# A minibinder for a Paenibacillus DUF4145 domain-containing protein

Target sequence: MDQAFKAFEATISHIHEKICGSNYTGTTRLQLSSMIDRMSKRNMIDQEKQSRYHKLRNIRNMNAHPSFQT

Starting binder sequence: NPEKKARLAKAIVKLLKKVLDILVDVMEGDLDPEEEEEKVEEMQRAFRKIFRLMLSQPDVSERERRVLRRMERMATSDEMLRRLFRQAREAAQQ

Computed backbone of the complex, before any changes:
């Protein structure tokens, strides 16, 4: 059972959701699904921590992720 | 007021990246017990700062305050963080 893992994911998602609703305009976006996916799978480790910058660069999902499906 | 919110959100984003970096360090590293304790304390400090900043907002409802305080207690729990780290290490070994 991965209760701690799910609790962590839920916490991060909640924090990020509240930040997105605050008109944040920074150039750096946190890709929660990408980082959580790494925690759930075997990690890709290259050149220390450059993998997380690759993930962050692909984070359009959270910004273009409409809560609105209608 | 909007500029203050933007600075606050930016600060919280930096802290979230720190939290994720810590977890990645745990997944990638072969930490001895002292190093693990240091990472637990770093993550606790980062989460406390995040929730302190969120709770400092004047427009947070009383219902949301209760949610945030409950999440803070869970996120800074030593036992929960050690379980999280164990699961992260196990996932990295798979």
């Amino acid at each position: 059972m991965d209760q701690a893992f799910k609790a962590f994911e839920a916490t991060i998602s909640h924090i990020h959701e509240k930040i997105c609703g605050s008109n944040y305009t920074g150039t750096t976006r946190l890709q929660l699904s990408s980082m959580i996916d790494r925690m759930s799978k075997r990690n890709m480790i290259d050149q220390e921590k450059q993998s997380r910058y690759h993930k962050l660069r692909n984070i359009r999902n959270m910004n273009a992720h409409p809560s609105f499906q209608t | 007021n909007p500029e203050k919110k933007a600075r606050l959100a930016k600060a919280i984003v930096k802290l979230l990246k720190k939290v994720l970096d810590i977890l990645v360090d745990v997944m990638e590293g072969d930490l001895d017990p002292e190093e693990e304790e240091e990472k637990v304390e770093e993550m606790q400090r980062a989460f406390r700062k995040i929730f302190r900043l969120m709770l400092s907002q004047p427009d947070v409802s009383e219902r949301e305050r209760r949610v945030l305080r409950r999440m803070e207690r869970m996120a800074t729990s030593d036992e929960m963080l050690r379980r999280l780290f164990r699961q992260a290490r196990e996932a990295a070994q798979q």

Every structure and binding effect described here is a computational prediction rather than a measurement.

## The far end of helix 1 and the target's N-terminus

The first candidate carried M27Y, in binder helix 1, where the methionine had no lasting contact with the target. It was expected to be a much stronger binder and became the parent sequence. The tyrosine packed against target K55 and N58 and hydrogen-bonded to N58, while binder L23 and A88 gained contact with target I59. A ring with a polar tip probably suited this patch because it could both pack and hydrogen-bond.

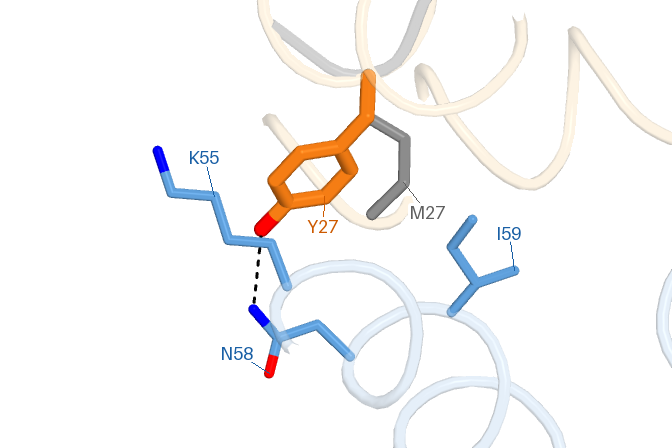
M27Y beside target K55, N58 and I59, with the old binder laid onto the new pose (old side chain gray, new one orange, target residues blue). In every panel, a dashed line is a polar contact in that particular model; some don't hold up in repeat predictions, and the text doesn't count them.

Y27N, F51N, E64I and Q94T came together. Binder Y27 had held target K55 and N58, F51 had covered T11 and I15, E64 had bonded to H14 and K18, and Q94 had touched M62. The candidate scored far below the parent sequence. No reliable pose emerged, so new contacts could not be read. Removing two interface rings was a plausible cause, though no edit was isolated.

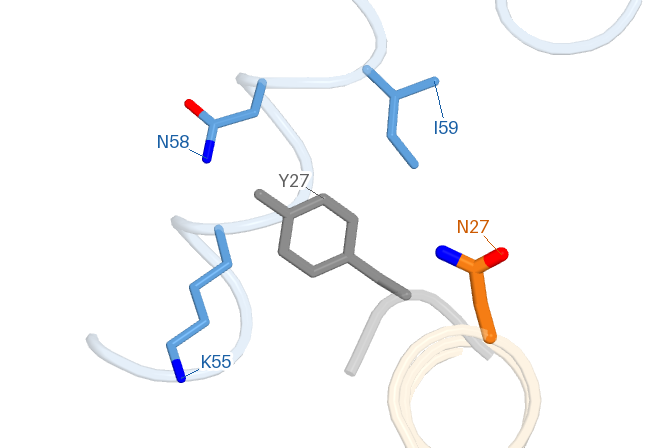
Y27N near target K55, N58 and I59, with the variant laid onto the earlier design's pose.

L84E changed a helix 4 leucine that had rested on target A4, F5 and F8. The predicted effect was strongly negative. The binder shifted, and the glutamate lay against target D2 and Q3, hydrogen-bonding to the backbone of Q3 and A4. Lost hydrophobic packing was the likely cost, perhaps compounded by the like charge of D2.

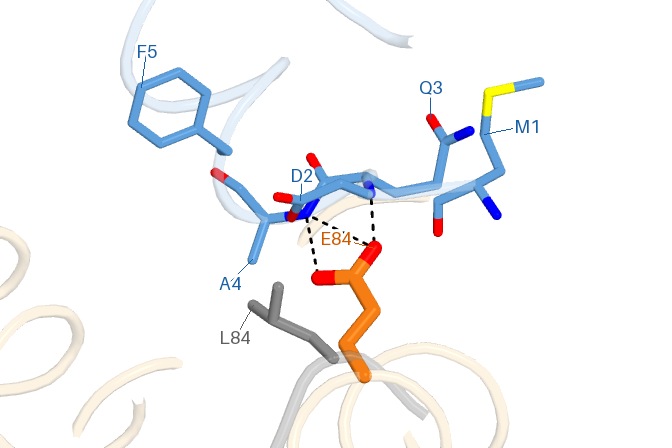
L84E among target M1, D2, Q3, A4 and F5, with the old binder laid onto the new pose.

## Along helix 1 and the interface rim

The next candidate combined A9K, K17L, E79R and M80F. Binder A9 had grazed target I19, K17 had touched I45 and hydrogen-bonded with M44 and Y53, E79 had no steady partner, and M80 had lain on A4 and A7. The set was predicted to stabilize the complex and became the parent sequence. Binder K9 reached target C20, L17 packed on M39, I45 and Y53, and F80 extended to F8, while R79 stayed free. Added nonpolar contact may have helped, but the credit could not be divided.

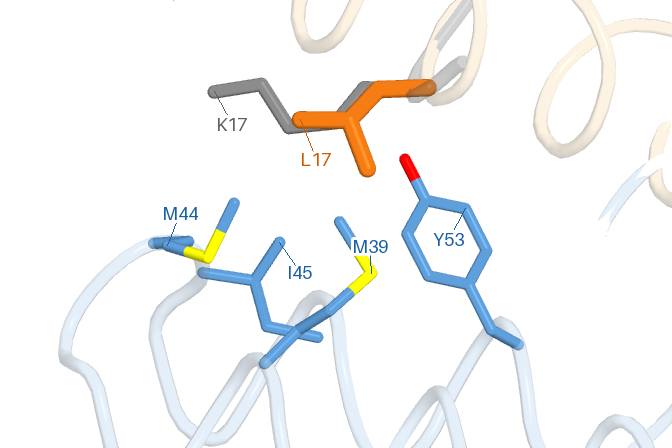
K17L with target M39, M44, I45 and Y53.

L55R replaced a helix 2 leucine with no regular target contact. The candidate scored level with the parent sequence and was not kept. The arginine found no partner either, which probably explained the tolerance.

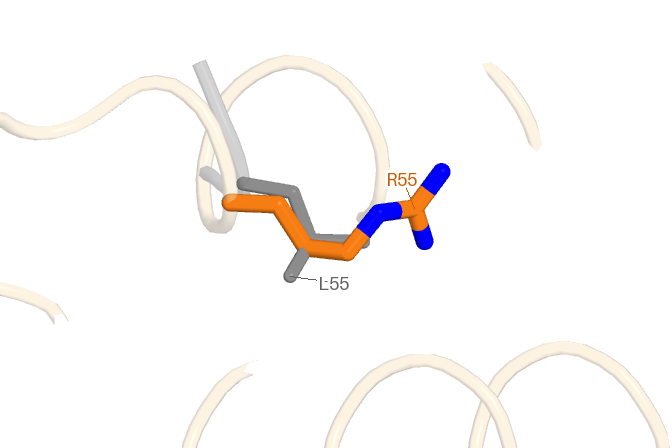
L55R, with no target residue close enough to be drawn.

V13G removed a helix 1 side chain that had packed on target M44. This candidate was expected to be a weaker binder. The glycine only brushed target I19 and M44. It probably left a gap, and glycine also tends to loosen helices.

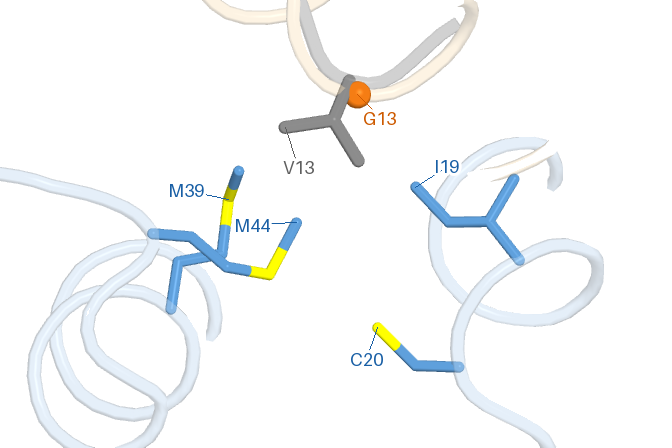
V13G near target I19, C20, M39 and M44.

L20W and V24L enlarged neighboring residues on helix 1. Binder L20 had touched target F8, L32 and Y53, and V24 had touched R52, Y53 and L56. The pair scored below the parent sequence. The tryptophan additionally reached target I12, M35, I36, M39 and L56, and the leucine reached K55, but binder Y27 lost K55 and M43 lost F8. The extra bulk may have crowded an already snug fit.

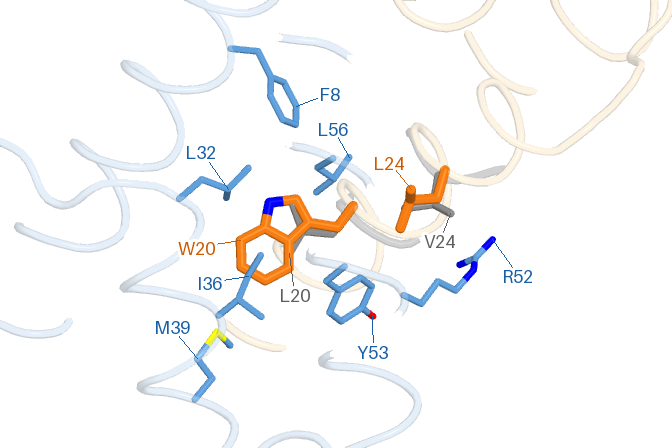
L20W and V24L against target F8, L32, I36, M39, R52, Y53 and L56.

K10R altered a binder lysine that made no steady contact, and V13L accompanied it at the valine against target M44. The predicted effect was neutral, so neither was retained. The arginine remained unengaged, while the leucine touched target I19 as well as M44. Position 13 apparently needed a side chain but gained little from a larger one.

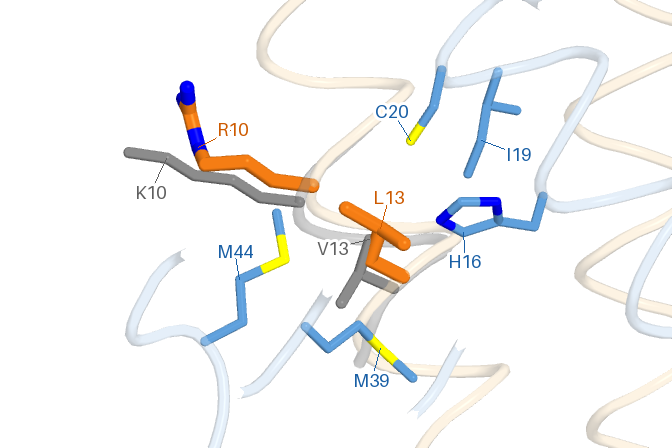
V13L and K10R, with target H16, I19, C20, M39 and M44.

L15N was paired with E64R. Binder L15 had no lasting target contact, whereas E64, in helix 3, had a hydrogen bond to target H14 and a salt bridge with K18. The predicted effect was positive, and this candidate became the parent sequence. The asparagine made no steady contact, and the arginine merely skimmed target H14 and E17. Elsewhere, binder K9 and V13 gained target I19, and L16 gained M39 as L17 lost it. These contacts did not clearly explain the gain, but the salt bridge was evidently dispensable.

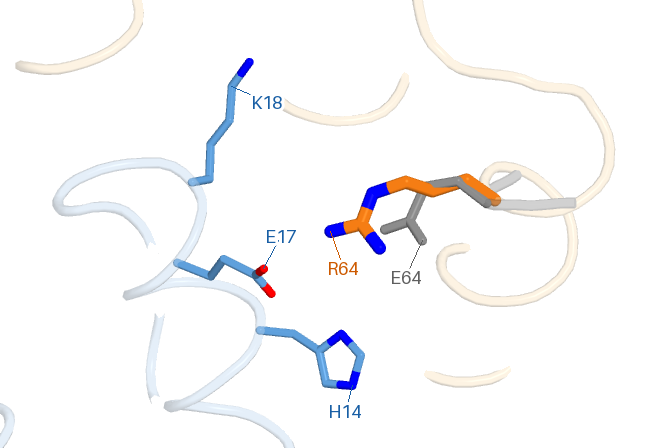
E64R beside target H14, E17 and K18.

## The hydrophobic face around target F8 and I15

F47Y and A88I edited helices 2 and 4. Binder F47 had covered target F8, T11, I12 and I15, and A88 had sat against I59. Together they were predicted to destabilize the complex greatly. The pose moved, leaving the tyrosine in faint contact with target T11 and the isoleucine on A4. Either a hydroxyl in a nonpolar patch or extra bulk against I59 could have displaced the binder.

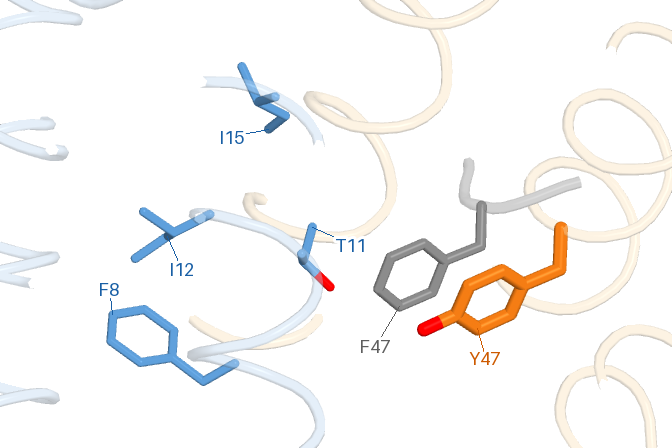
F47Y with target F8, T11, I12 and I15.

F80L replaced the binder ring lying on target A4, A7 and F8. The candidate was expected to bind about as well as the parent sequence, which stayed in place. Leucine kept A4 and A7, suggesting that the reach to F8 mattered little.

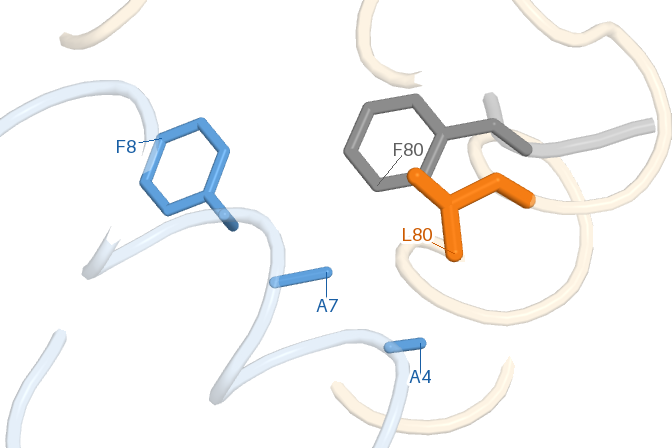
F80L beside target A4, A7 and F8.

L84S revisited the binder leucine on target A4, F5 and F8. This candidate was expected to be a far weaker binder. The serine scarcely reached A4 and F8, and binder L20 also lost target F8. Since uncharged serine, like glutamate, carried a large penalty, the shared cause was probably the missing hydrophobic side chain.

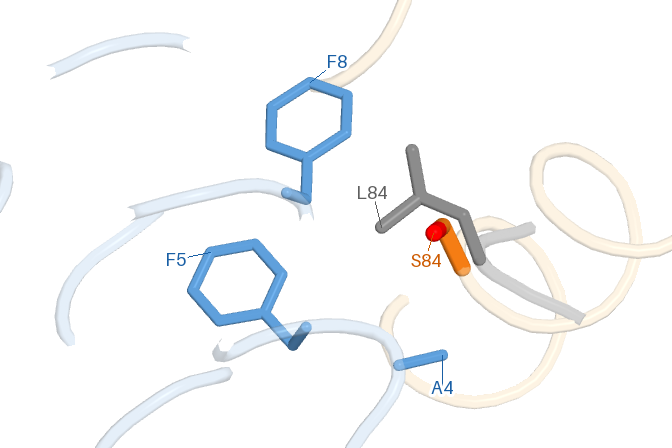
L84S with target A4, F5 and F8.

F51L shortened a helix 2 residue that had covered target T11 and I15. The score was essentially unchanged, and the edit was not adopted. The leucine made no persistent target contact, so the ring's packing seemed to contribute little.

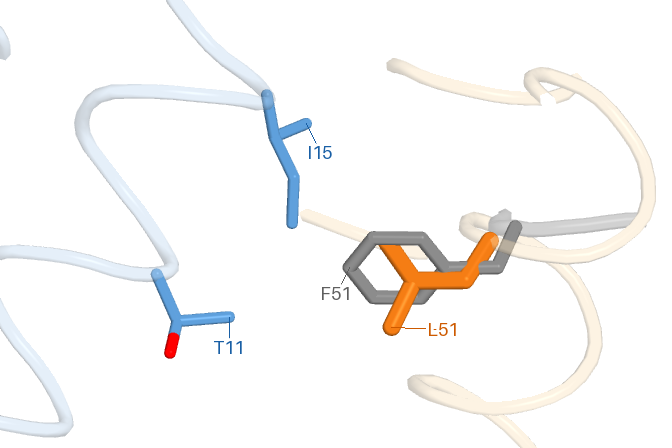
F51L near target T11 and I15.

F47L made the same substitution at the binder ring on target F8, T11, I12 and I15. Its predicted effect was negligible, and the parent sequence stood. The leucine only grazed target I15, which binder F51 no longer touched. A smaller nonpolar residue apparently sufficed, despite the ring's broad contact.

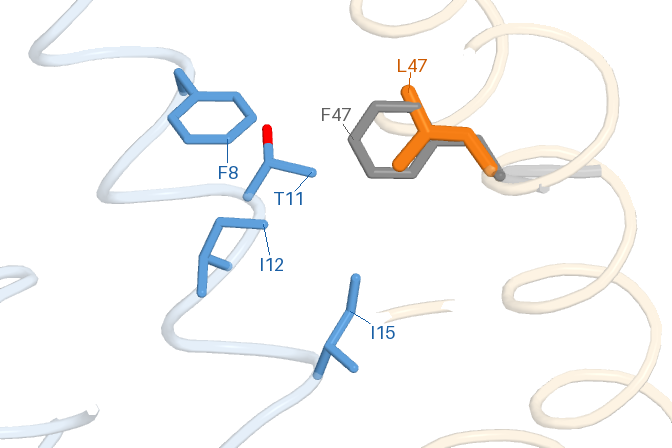
F47L with target F8, T11, I12 and I15.

## Helix 4 and the contacts around target Y53

D21E, F80A, Q87N and A91L formed one candidate. Binder D21 had salt-bridged target K49 and R52 and hydrogen-bonded to Y53, and F80 had covered A4, A7 and F8. Binder Q87 had touched target D2 and hydrogen-bonded to the backbone of M1 and F5, while A91 had met I59 and M62. The candidate scored far below the parent sequence. Binder E21 lost target R52, A80 lost steady contact altogether, N87 held only D2, and L91 kept only M62. Any of these losses could have contributed.

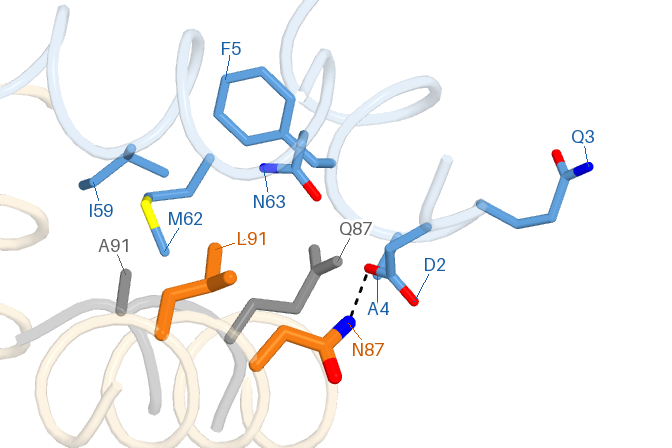
Q87N and A91L among target D2, Q3, A4, F5, I59, M62 and N63.

E90R reversed a helix 4 charge that had only skirted target M62. It was predicted to leave the complex about as stable and was not carried forward. The arginine stayed equally marginal, probably too peripheral for its charge to matter.

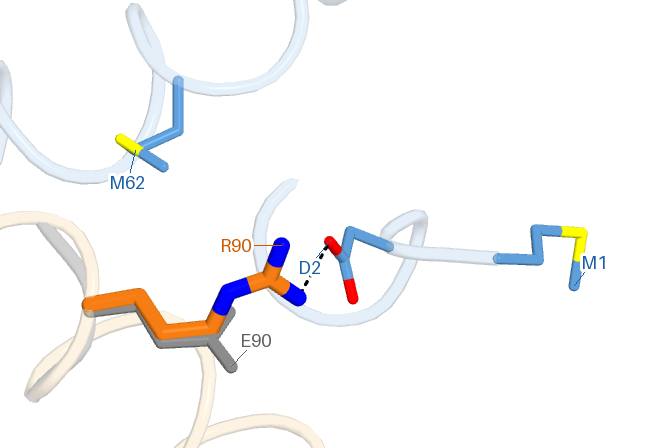
E90R near target M1, D2 and M62.

L17E and F80M changed the binder leucine on target I45 and Y53 and the ring on A4, A7 and F8. The pair scored on a par with the parent sequence and was set aside. The glutamate preserved the packing and a backbone hydrogen bond to target Y53, while the methionine kept only A4. Position 17 seemed to accept a charge, perhaps because the side chain's carbon stem did the packing.

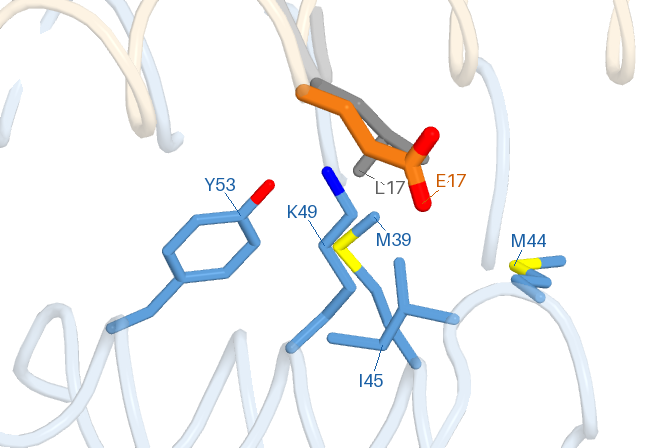
L17E with target M39, M44, I45, K49 and Y53.

L17Q, K18R, Y27A and R64E arrived together. Binder L17 had packed on target I45 and Y53, K18 had no steady partner, Y27 had held K55 and N58, and R64 had brushed H14 and E17. The predicted effect was negative. Binder Q17 lost its packing on target Y53, R18 and A27 made no lasting contact, and E64 regained its bonds to target H14 and K18. Losing the tyrosine was the likeliest cause, given M27Y, though it was not isolated here.

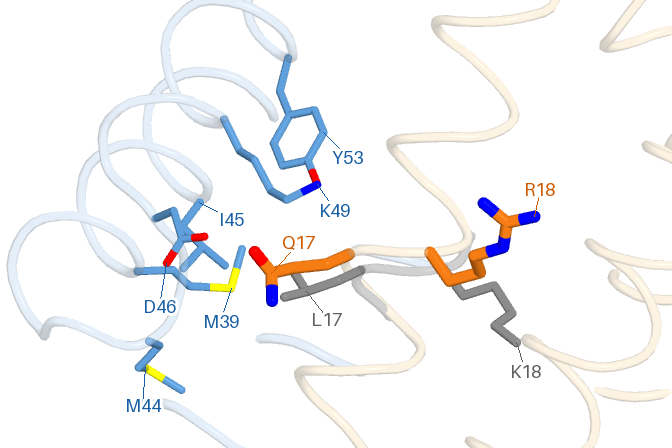
L17Q and K18R near target M39, M44, I45, D46, K49 and Y53.

Another candidate joined L23F, F51Q, A75V and Q94R. Binder L23 had nestled against target F8, L56 and I59, F51 had covered T11 and I15, A75 had grazed T11, and Q94 had been free. It was expected to be a much weaker binder. The pose shifted, F23 lay on target A7 and F8, and the other new residues had no steady contact. The ring may have been too large for the leucine's place, although the accompanying edits left this uncertain.

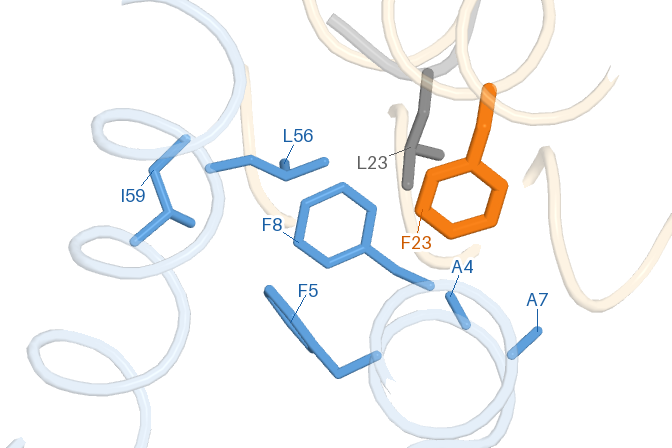
L23F among target A4, F5, A7, F8, L56 and I59.

## The whole interface

The best design carried A9K, L15N, K17L, M27Y, E64R, E79R and M80F. It scored far above the starting binder, with a confidently predicted interface.

Final binder sequence: NPEKKARLKKAIVKNLLKVLDILVDVYEGDLDPEEEEEKVEEMQRAFRKIFRLMLSQPDVSERRRRVLRRMERMATSDRFLRRLFRQAREAAQQ

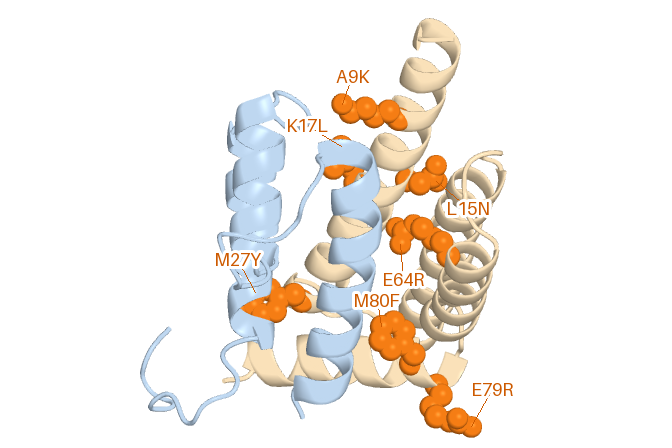
The final complex, with the target pale blue, the binder pale orange and side chains that differ from the start as orange spheres.

The predictions favored a closely fitted nonpolar surface over target F8 and its neighbors. The clearest single-edit evidence supported leucine at binder position 84, against target A4, F5 and F8, and tyrosine at 27, against K55 and N58. Binder position 13 did best with valine or leucine against target M44. Binder L20, L23 and V24 filled the middle of the interface, while D21, D25 and E28 paired with target K49, R52 and K55, though none was tested alone.

Binder positions 47, 51 and 80 accepted leucine in place of phenylalanine, and 55 and 90 tolerated arginine. The predictions disfavored glutamate or serine at 84 and glycine at 13. Less certainly, because those edits came in groups, they argued against added bulk at 20, 23, 24, 88 and 91, tyrosine at 47, alanine at 80 and polar residues at 51.